Minibinder recognition of a bacterial AIG2-like domain

The target was a bacterial protein containing a gamma-glutamylcyclotransferase AIG2-like domain.

Target sequence: MNNNNHLRLFVYGTLKKGFWNFDRFCTRAISIEPATTWGRLYQLPAGFPALEVPESSILATGTADPLADTRTQNTIELPENAMTRPEGDWDLVHGELMTFANPGFDLPSIDRLEAFDPNGRCVYKRVLVAIESNDFIQPVWLYHYNPGHIAERIPSGKWR

Starting sequence of the 88-residue minibinder: DDDDDDDDDDDEKFGKKIFEKLVKMIEEAVKNGTDDIDEEEIKSLLEKVQNFDYYYYFKMFFLEYAAKYAKKNPEMQKFFKLIGEFFA

Predicted starting complex, target first:
């Protein structure tokens, strides 16, 4: 039962352990596990990745209140087919599930890095989707951006 | 005309100036045949744009620049890859 104040974040790019932004933003994660979700991973011409998830898979959108977002994460019910391959042309995307014990401390700076402002301009939008890790499916936050035709798809679903 | 938030152009201009400085640094490194990019100076530039308004514009300029030039100049792809690892 996940009724604690721990927020779960799926990362797929420069926030991953061993990449540039991990040391600045993610060293306080209390757990880091391999994880997957359905989506389209893109290599942007700018050199970093973007993850598009199916619109139907989005369970919630992030707010300016990390504790409220943690409560949403912990109370939302997943549909029965949450990790069934969605209709259409989607890949299994590989990344890391990070757990933060102090989301009020850690999440605002990560939102800023991703240029997510729920009350203003956004480059990436933080959304809640189903994630699978160690054969367990649960709601997890991630940063979603659909780059349109300017980006090259990574069909393997693995950025580096 | 050096007044206030009627001049959101000032935030946009500042973000652009920082982006162009980064581009110049890396173009000089590539021209001199070195991969020795000063990561501390890059971090310093990132800290100057940590204000969300400046960072948003910086990121948007980088996205637009890379989209325009990535396929025209393959030598710059290594450069874009290196910068991109700082953002997401």
């Amino acid at each position: 039962m996940n009724n604690n104040n721990h927020l779960r974040l799926f990362v797929y790019g420069t926030l991953k352990k061993g990449f540039w932004n991990f040391d600045r933003f993610c060293t306080r994660a209390i757990s880091i596990e391999p994880a997957t979700t359905w989506g389209r991973l893109y290599q942007l011409p700018a050199g970093f990745p973007a993850l598009e998830v199916p619109e139907s898979s989005i369970l919630a959108t992030g707010t300016a209140d990390p504790l409220a977002d943690t409560r949403t994460q912990n109370t939302i019910e997943l549909p029965e087919n949450a990790m069934t391959r969605p209709e259409g042309d989607w890949d299994l995307v590989h990344g890391e599930l990070m757990t933060f014990a102090n989301p009020g401390f850690d999440l605002p700076s990560i939102d800023r890095l991703e240029a997510f402002d729920p009350n203003g301009r956004c480059v990436y939008k933080r959304v809640l989707v189903a994630i699978e890790s160690n054969d367990f499916i649960q709601p997890v936050w991630l940063y979603h951006y659909n780059p349109g035709h300017i980006a090259e798809r990574i069909p393997s679903g693995k950025w580096r | 005309d050096d007044d206030d938030d009627d001049d959101d152009d000032d935030d946009e201009k500042f973000g652009k100036k920082i982006f162009e400085k980064l581009v110049k640094m890396i173009e000089e490194a590539v021209k001199n045949g070195t991969d020795d990019i000063d990561e501390e100076e890059i971090k310093s530039l990132l800290e100057k744009v940590q204000n969300f308004d400046y960072y948003y514009y910086f990121k948007m300029f980088f996205l637009e620049y890379a989209a325009k030039y990535a396929k025209k100049n393959p030598e710059m792809q290594k450069f874009f890859k290196l910068i991109g690892e700082f953002f997401a």

The site was assembled from helices, strands and loops of the target. It included the stretch from L44 to P49, a helical region around W20 and R24, and much of the segment from R112 to Y124, so it offered both nonpolar and charged groups. All structures and effects on binding described here were computed rather than measured. Each step was compared with the parent sequence, meaning the best design up to that point. The starting binder had no reliably modelled position on the target.

1. The first step combined F52E in a binder loop, G84L in helix 4 and A88E at the C-terminus. With the parent unplaced, none of the old residues had assignable contacts. The combination was computed to be unfavorable. The variant also lacked a dependable pose, so no contacts could explain the result, and the starting sequence was kept.

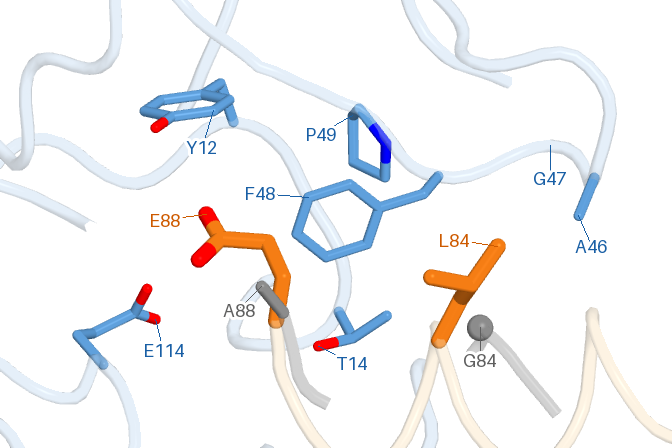
Binder changes A88E and G84L near target T14, F48 and E114, with old side chains in gray, new ones in orange and target residues in blue. Each close-up shows one of several predicted models, with close polar atoms joined by dashes; some don't hold up in repeat predictions, and the text doesn't count them.

2. The changes E27K, N51H and L63I fell in binder helices 1, 2 and 3, respectively, again at positions without known contacts. Predicted affinity rose sharply, and this variant became the parent sequence. The binder now had a defined pose, in which I63 rested against target F48 and Y145, H51 grazed target R112, and K27 made no lasting contact. Isoleucine branches closer to the backbone than leucine and may have fitted the two aromatic rings better, although the gain could not be assigned to any one change.

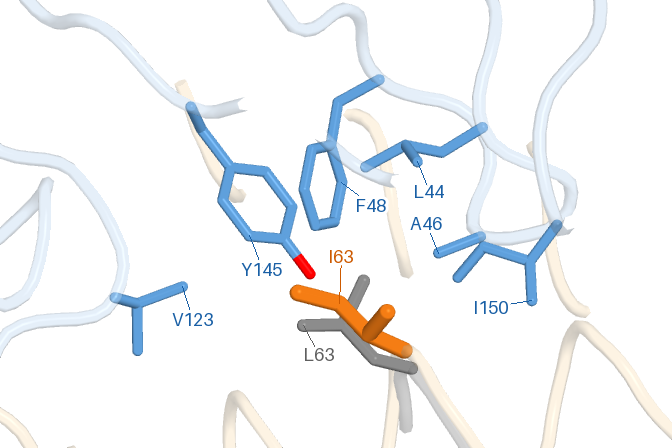
Binder change L63I among target L44, F48, V123 and Y145.

3. Next came F62Q, K81P and A88D. In helix 3, binder F62 had lain against target A46 and F48. K81 in helix 4 had been near the like-charged target R160, and A88 had formed a backbone hydrogen bond to target T14. The variant underperformed badly in silico and could no longer be placed with confidence. Each change carried a plausible cost: glutamine removed a ring from a nonpolar contact, proline tends to break helices, and aspartate added charge at the interface.

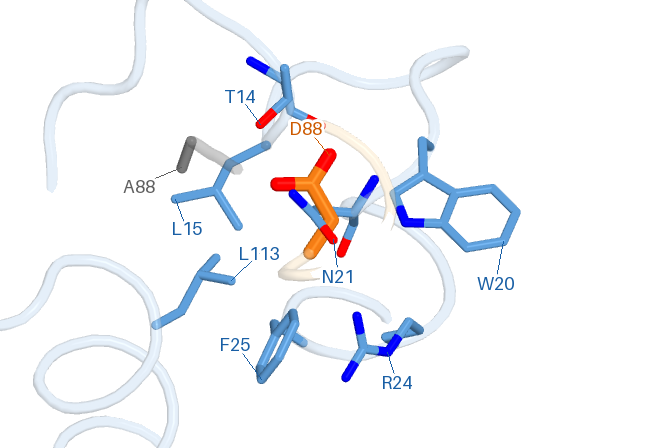
Binder change A88D, laid onto the earlier design's pose, near target T14, W20, N21 and R24.

4. D53E lengthened an acidic side chain in binder helix 3 that had no persistent contact with the target. Predicted affinity was essentially unchanged, and the parent was retained. The glutamate likewise found no steady partner, although binder E85 gained a backbone hydrogen bond to target W20. A conservative exchange at the margin of the interface apparently mattered little.

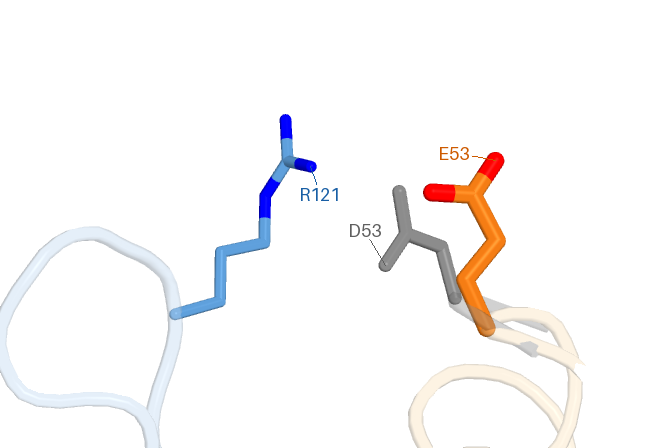
Binder change D53E beside target R121.

5. This step joined K43Y in helix 2 with Y55S and M60L in helix 3. Binder K43 had no regular partner, whereas Y55 had covered target L113 and A115 and formed a hydrogen bond to the L113 backbone. M60 had leaned on target V123. The set was predicted to impair binding. Y43 remained unengaged, S55 only brushed target R112, and L60 scarcely reached V123. Binder Y56 picked up target A115, but F87 lost its packing with target F48. Serine cannot supply the reach or ring surface of tyrosine, which made Y55S a likely, though unproven, source of the loss.

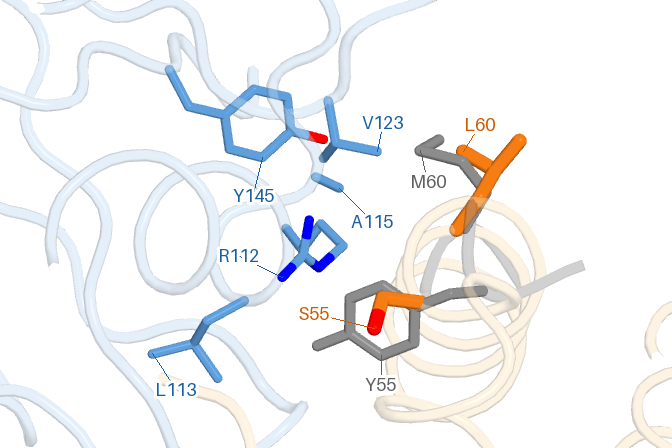
Binder changes Y55S and M60L with target R112, L113, A115 and V123.

6. I63W, F86W and A88L enlarged three binder side chains. I63 had contacted target F48 and Y145, F86 in helix 4 had rested on target W20, and A88 had been hydrogen bonded through the backbone to target T14. The step was computed to be strongly unfavorable, and no reliable pose remained. Crowding was a reasonable inference, since added bulk at an existing contact can hold two surfaces apart, but the offending position could not be identified.

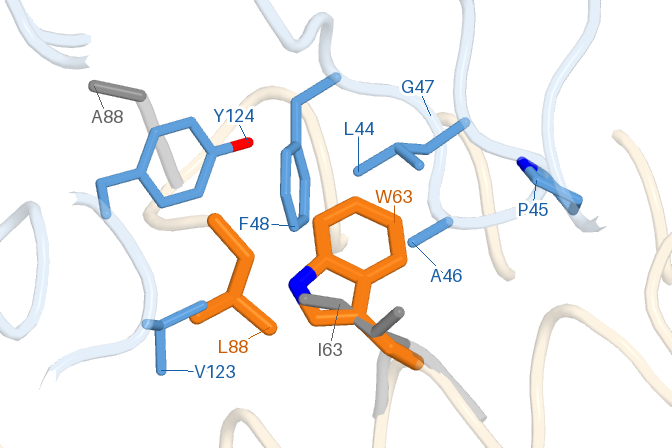
Binder changes I63W and A88L, laid onto the earlier design's pose, with target L44, F48, V123 and Y124.

7. F80Y and F87Y each added a hydroxyl to a ring in binder helix 4. F80 had lightly touched target P45, A46 and G47, while F87 had packed against target F48. Predicted affinity fell steeply. Y80 still skimmed P45 and A46, and Y87 kept F48 while gaining a backbone hydrogen bond to target N21. Elsewhere, binder Q50, K59 and A88 made new contacts with target R112 or E114, but Y55 and K59 lost their hydrogen bonds to target L113, and Y55 no longer packed on it. Accommodating the hydroxyls may have shifted the binder away from L113.

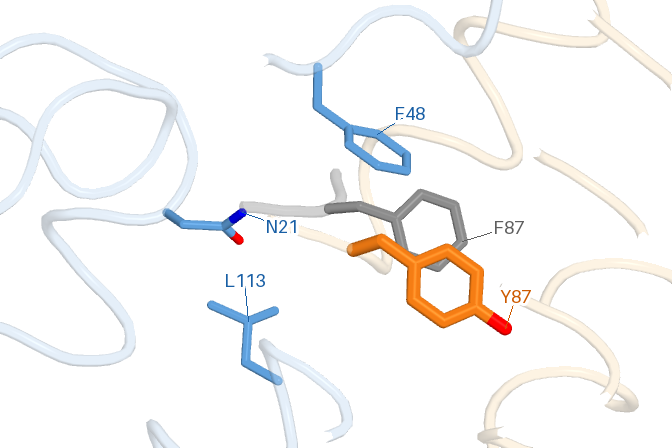
Binder change F87Y with target N21, F48 and L113.

8. E47S shortened a residue of binder helix 2 that had lain against target R24. The variant performed about as well as the parent in silico and was not adopted. Serine made no steady contact. Binder E85 and A88 gained backbone hydrogen bonds to target W20 and N21, respectively, and F87 lost its packing with target F48. The contact with R24 seemed dispensable, or was offset by these adjustments.

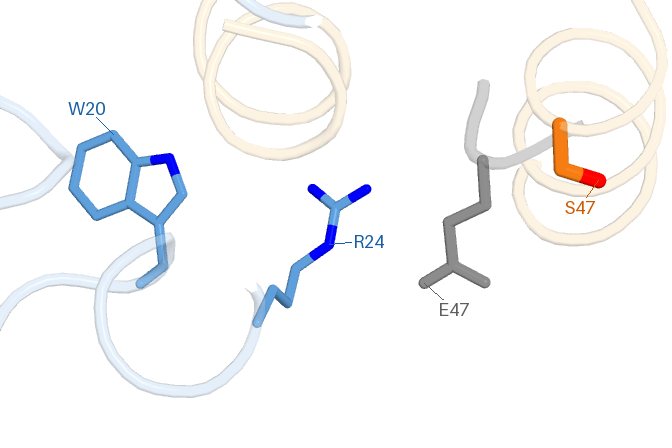
Binder change E47S near target W20 and R24.

9. F87M replaced the helix 4 ring that had packed against target F48. The change was predicted to improve binding and was carried into the parent sequence. Methionine contacted the same target residue, so the contacts alone did not explain the gain. Its slender, flexible side chain may have fitted this space more easily than a rigid ring, a reading also consistent with the tyrosine variant of step 7.

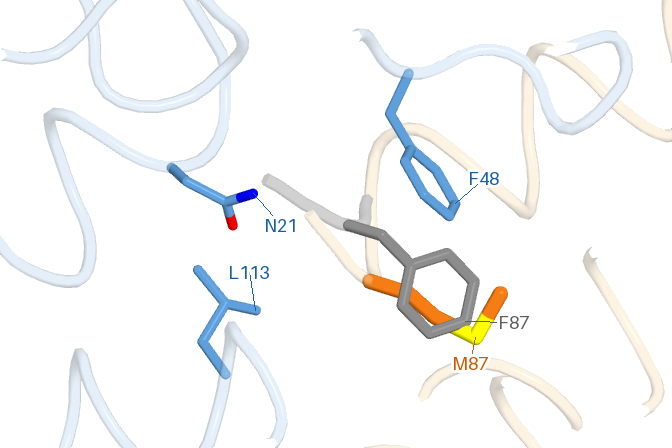
Binder change F87M with target N21, F48 and L113.

10. E85R reversed a charge in binder helix 4, where glutamate had formed a salt bridge with target R160 and a backbone hydrogen bond to target N21. Predicted affinity held roughly level, and the parent stayed. Arginine gave up the salt bridge but kept the hydrogen bond and lay against target W20, while binder K81 was no longer close to R160. The new packing and reduced repulsion may have balanced the lost ion pair.

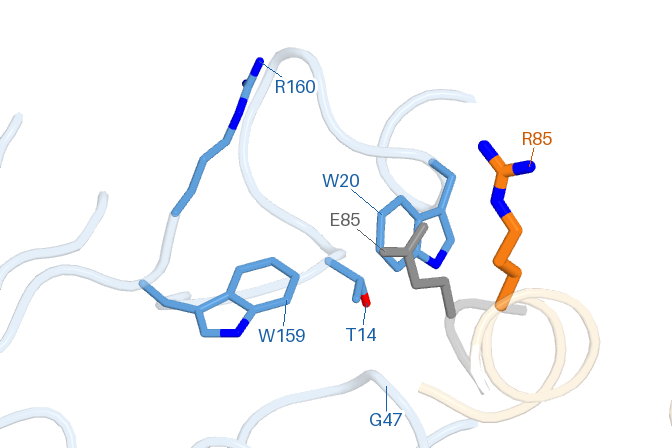
Binder change E85R with target T14, W20, W159 and R160.

11. A88F was tested alone. In the current parent, the terminal alanine made only light contact with target T14, N21, F48, L113 and E114. The change was computed to be highly unfavorable. F88 packed against F48 and formed backbone hydrogen bonds to T14 and N21, but binder Y55 lost both its hydrogen bond and its packing with L113, and binder E47 lost a salt bridge to target R24. The many light contacts of alanine probably marked a confined space, which a ring could enter only by displacing other parts of the binder.

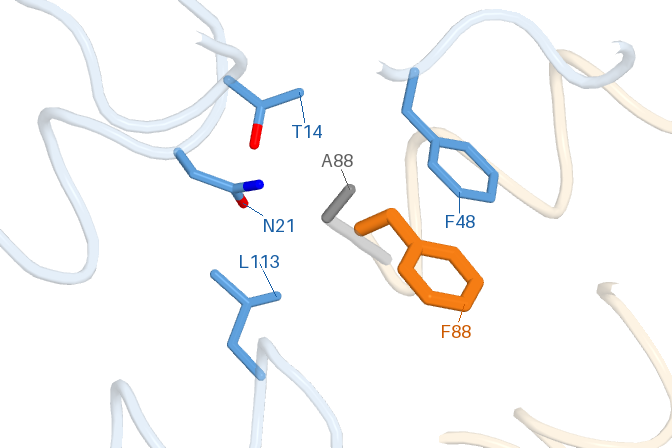
Binder change A88F among target T14, N21, F48 and L113.

12. A67S added a hydroxyl to a helix 3 residue that had packed against target I150. The computed effect was negligible, and alanine was kept. Serine maintained the contact, suggesting that a small side chain could serve here even if somewhat polar.

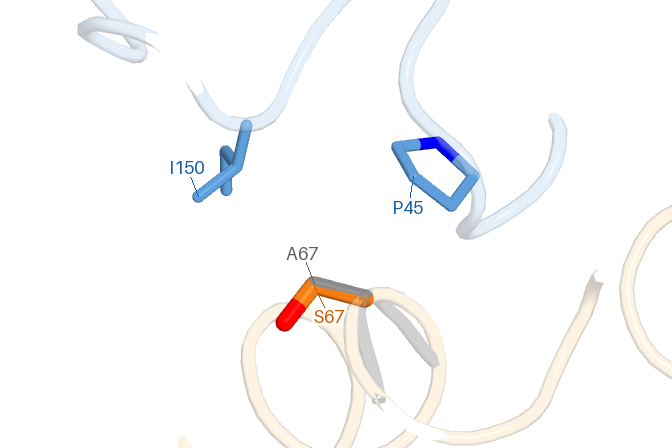
Binder change A67S near target P45 and I150.

13. K59Y, A66F and A67R all lay in binder helix 3. K59 had stretched across target F48, V123 and Y124 and formed a hydrogen bond to the backbone of target L113. A66 had contacted target P45 and A46, and A67 had contacted target I150. The variant underperformed by a wide margin in silico. Y59 retained the three packing partners and hydrogen bonded to Y124 instead, and binder A88 also reached Y124. However, F66 kept only P45, R67 hardly met I150, and binder I63 and A70 lost target Y145 and P45, respectively. The large residues at 66 and 67 may have lifted this end of the helix, although a cost from the tyrosine could not be excluded.

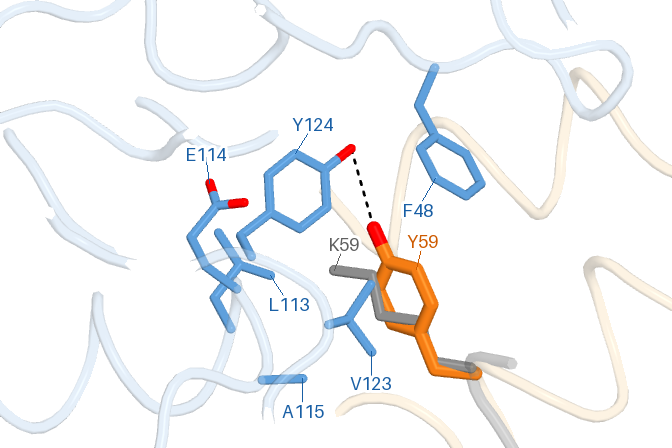
Binder change K59Y with target F48, L113, V123 and Y124.

14. A88I placed a branched side chain at the binder's C-terminus, where alanine had grazed target T14, N21, F48, L113 and E114. It was predicted to impair binding severely. I88 packed against T14, F48 and L113 and made backbone hydrogen bonds to T14 and N21. Binder Q50 and Y55 gained contacts with target R24 and R112, respectively, but the E47 salt bridge was lost, Y55 left target A115, and K59 left target V123. As with phenylalanine, local gains seemed to come at the expense of the wider fit. Every variant that enlarged residue 88 had fared worse in the predictions, though only these two isolated the position.

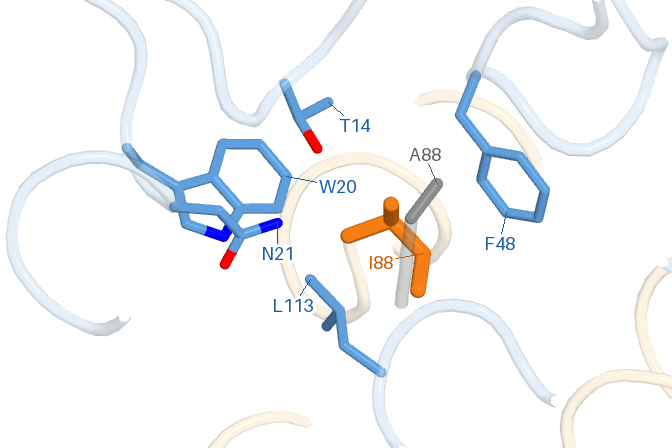
Binder change A88I among target T14, N21, F48 and L113.

15. K59F and A66G were made together in helix 3. Binder K59 had packed against target F48, V123 and Y124 and hydrogen bonded to the L113 backbone, while A66 had rested on target P45 and A46. Predicted affinity rose, and both changes were kept. F59 lacked the hydrogen bond but added target A115 to the three packing partners. G66 only skimmed P45 and A46, while binder I63 reached target L44 and F80 settled against A46. Phenylalanine may have suited these largely nonpolar surroundings better than a charged lysine, and glycine may have allowed a closer approach. This agreed with step 13, where a ring at 59 had been accompanied by bulk at 66, but neither change was tested alone.

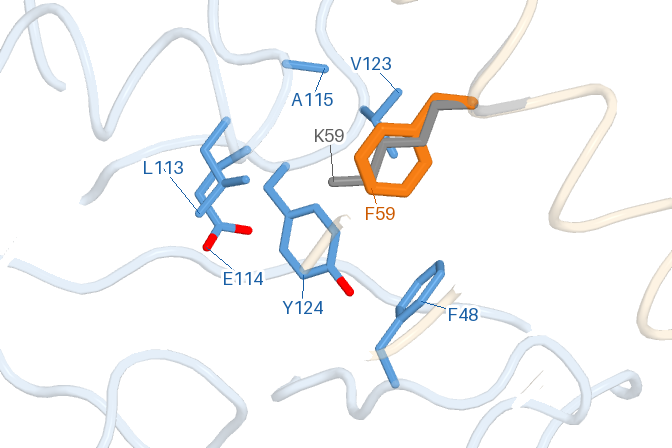
Binder change K59F with target F48, A115, V123 and Y124.

The design from step 15 was the best overall. It carried E27K, N51H, L63I, K59F, A66G and F87M, had a confidently modelled interface, and far outperformed the starting sequence in silico.

Final sequence: DDDDDDDDDDDEKFGKKIFEKLVKMIKEAVKNGTDDIDEEEIKSLLEKVQHFDYYYYFFMFFIEYGAKYAKKNPEMQKFFKLIGEFMA

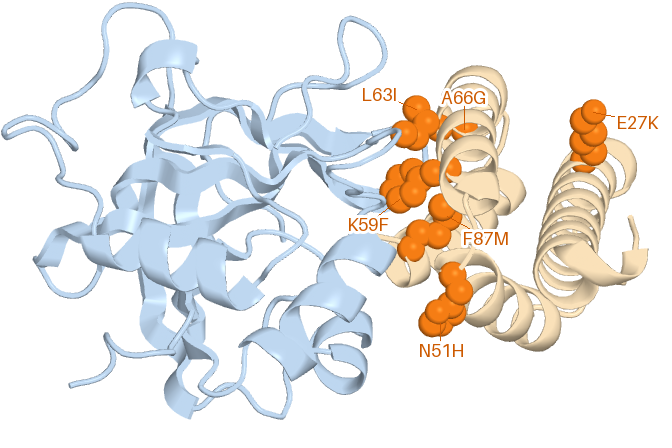
The final complex, with the target in pale blue, the binder in pale orange and side chains that differ from the start as orange spheres.

Overall, the predictions favored a nonpolar face on binder helix 3, with F59, F62 and I63 gathered around target F48, and with F59, M60 and Y56 against target V123. Tyrosine at binder position 55 supplied both a ring and a hydrogen bond to target L113, and disturbance of its contacts recurred in unfavorable steps. Y57 engaged target R121, while F86 in helix 4 covered target W20 and R24. Methionine was preferred to phenylalanine at binder position 87, although it had no steady contact in the final model.

The favored designs kept small residues at binder positions 66 and 67, facing target P45, A46 and I150, and alanine at 88. Particular charges mattered less, since changes at binder positions 47, 53 and 85 had little computed effect. The predictions argued most clearly against bulk at 88 and, from combined changes only, against enlarging 63, 66, 67 or 86, adding hydroxyls at 80 and 87, or removing the rings at 55 and 62.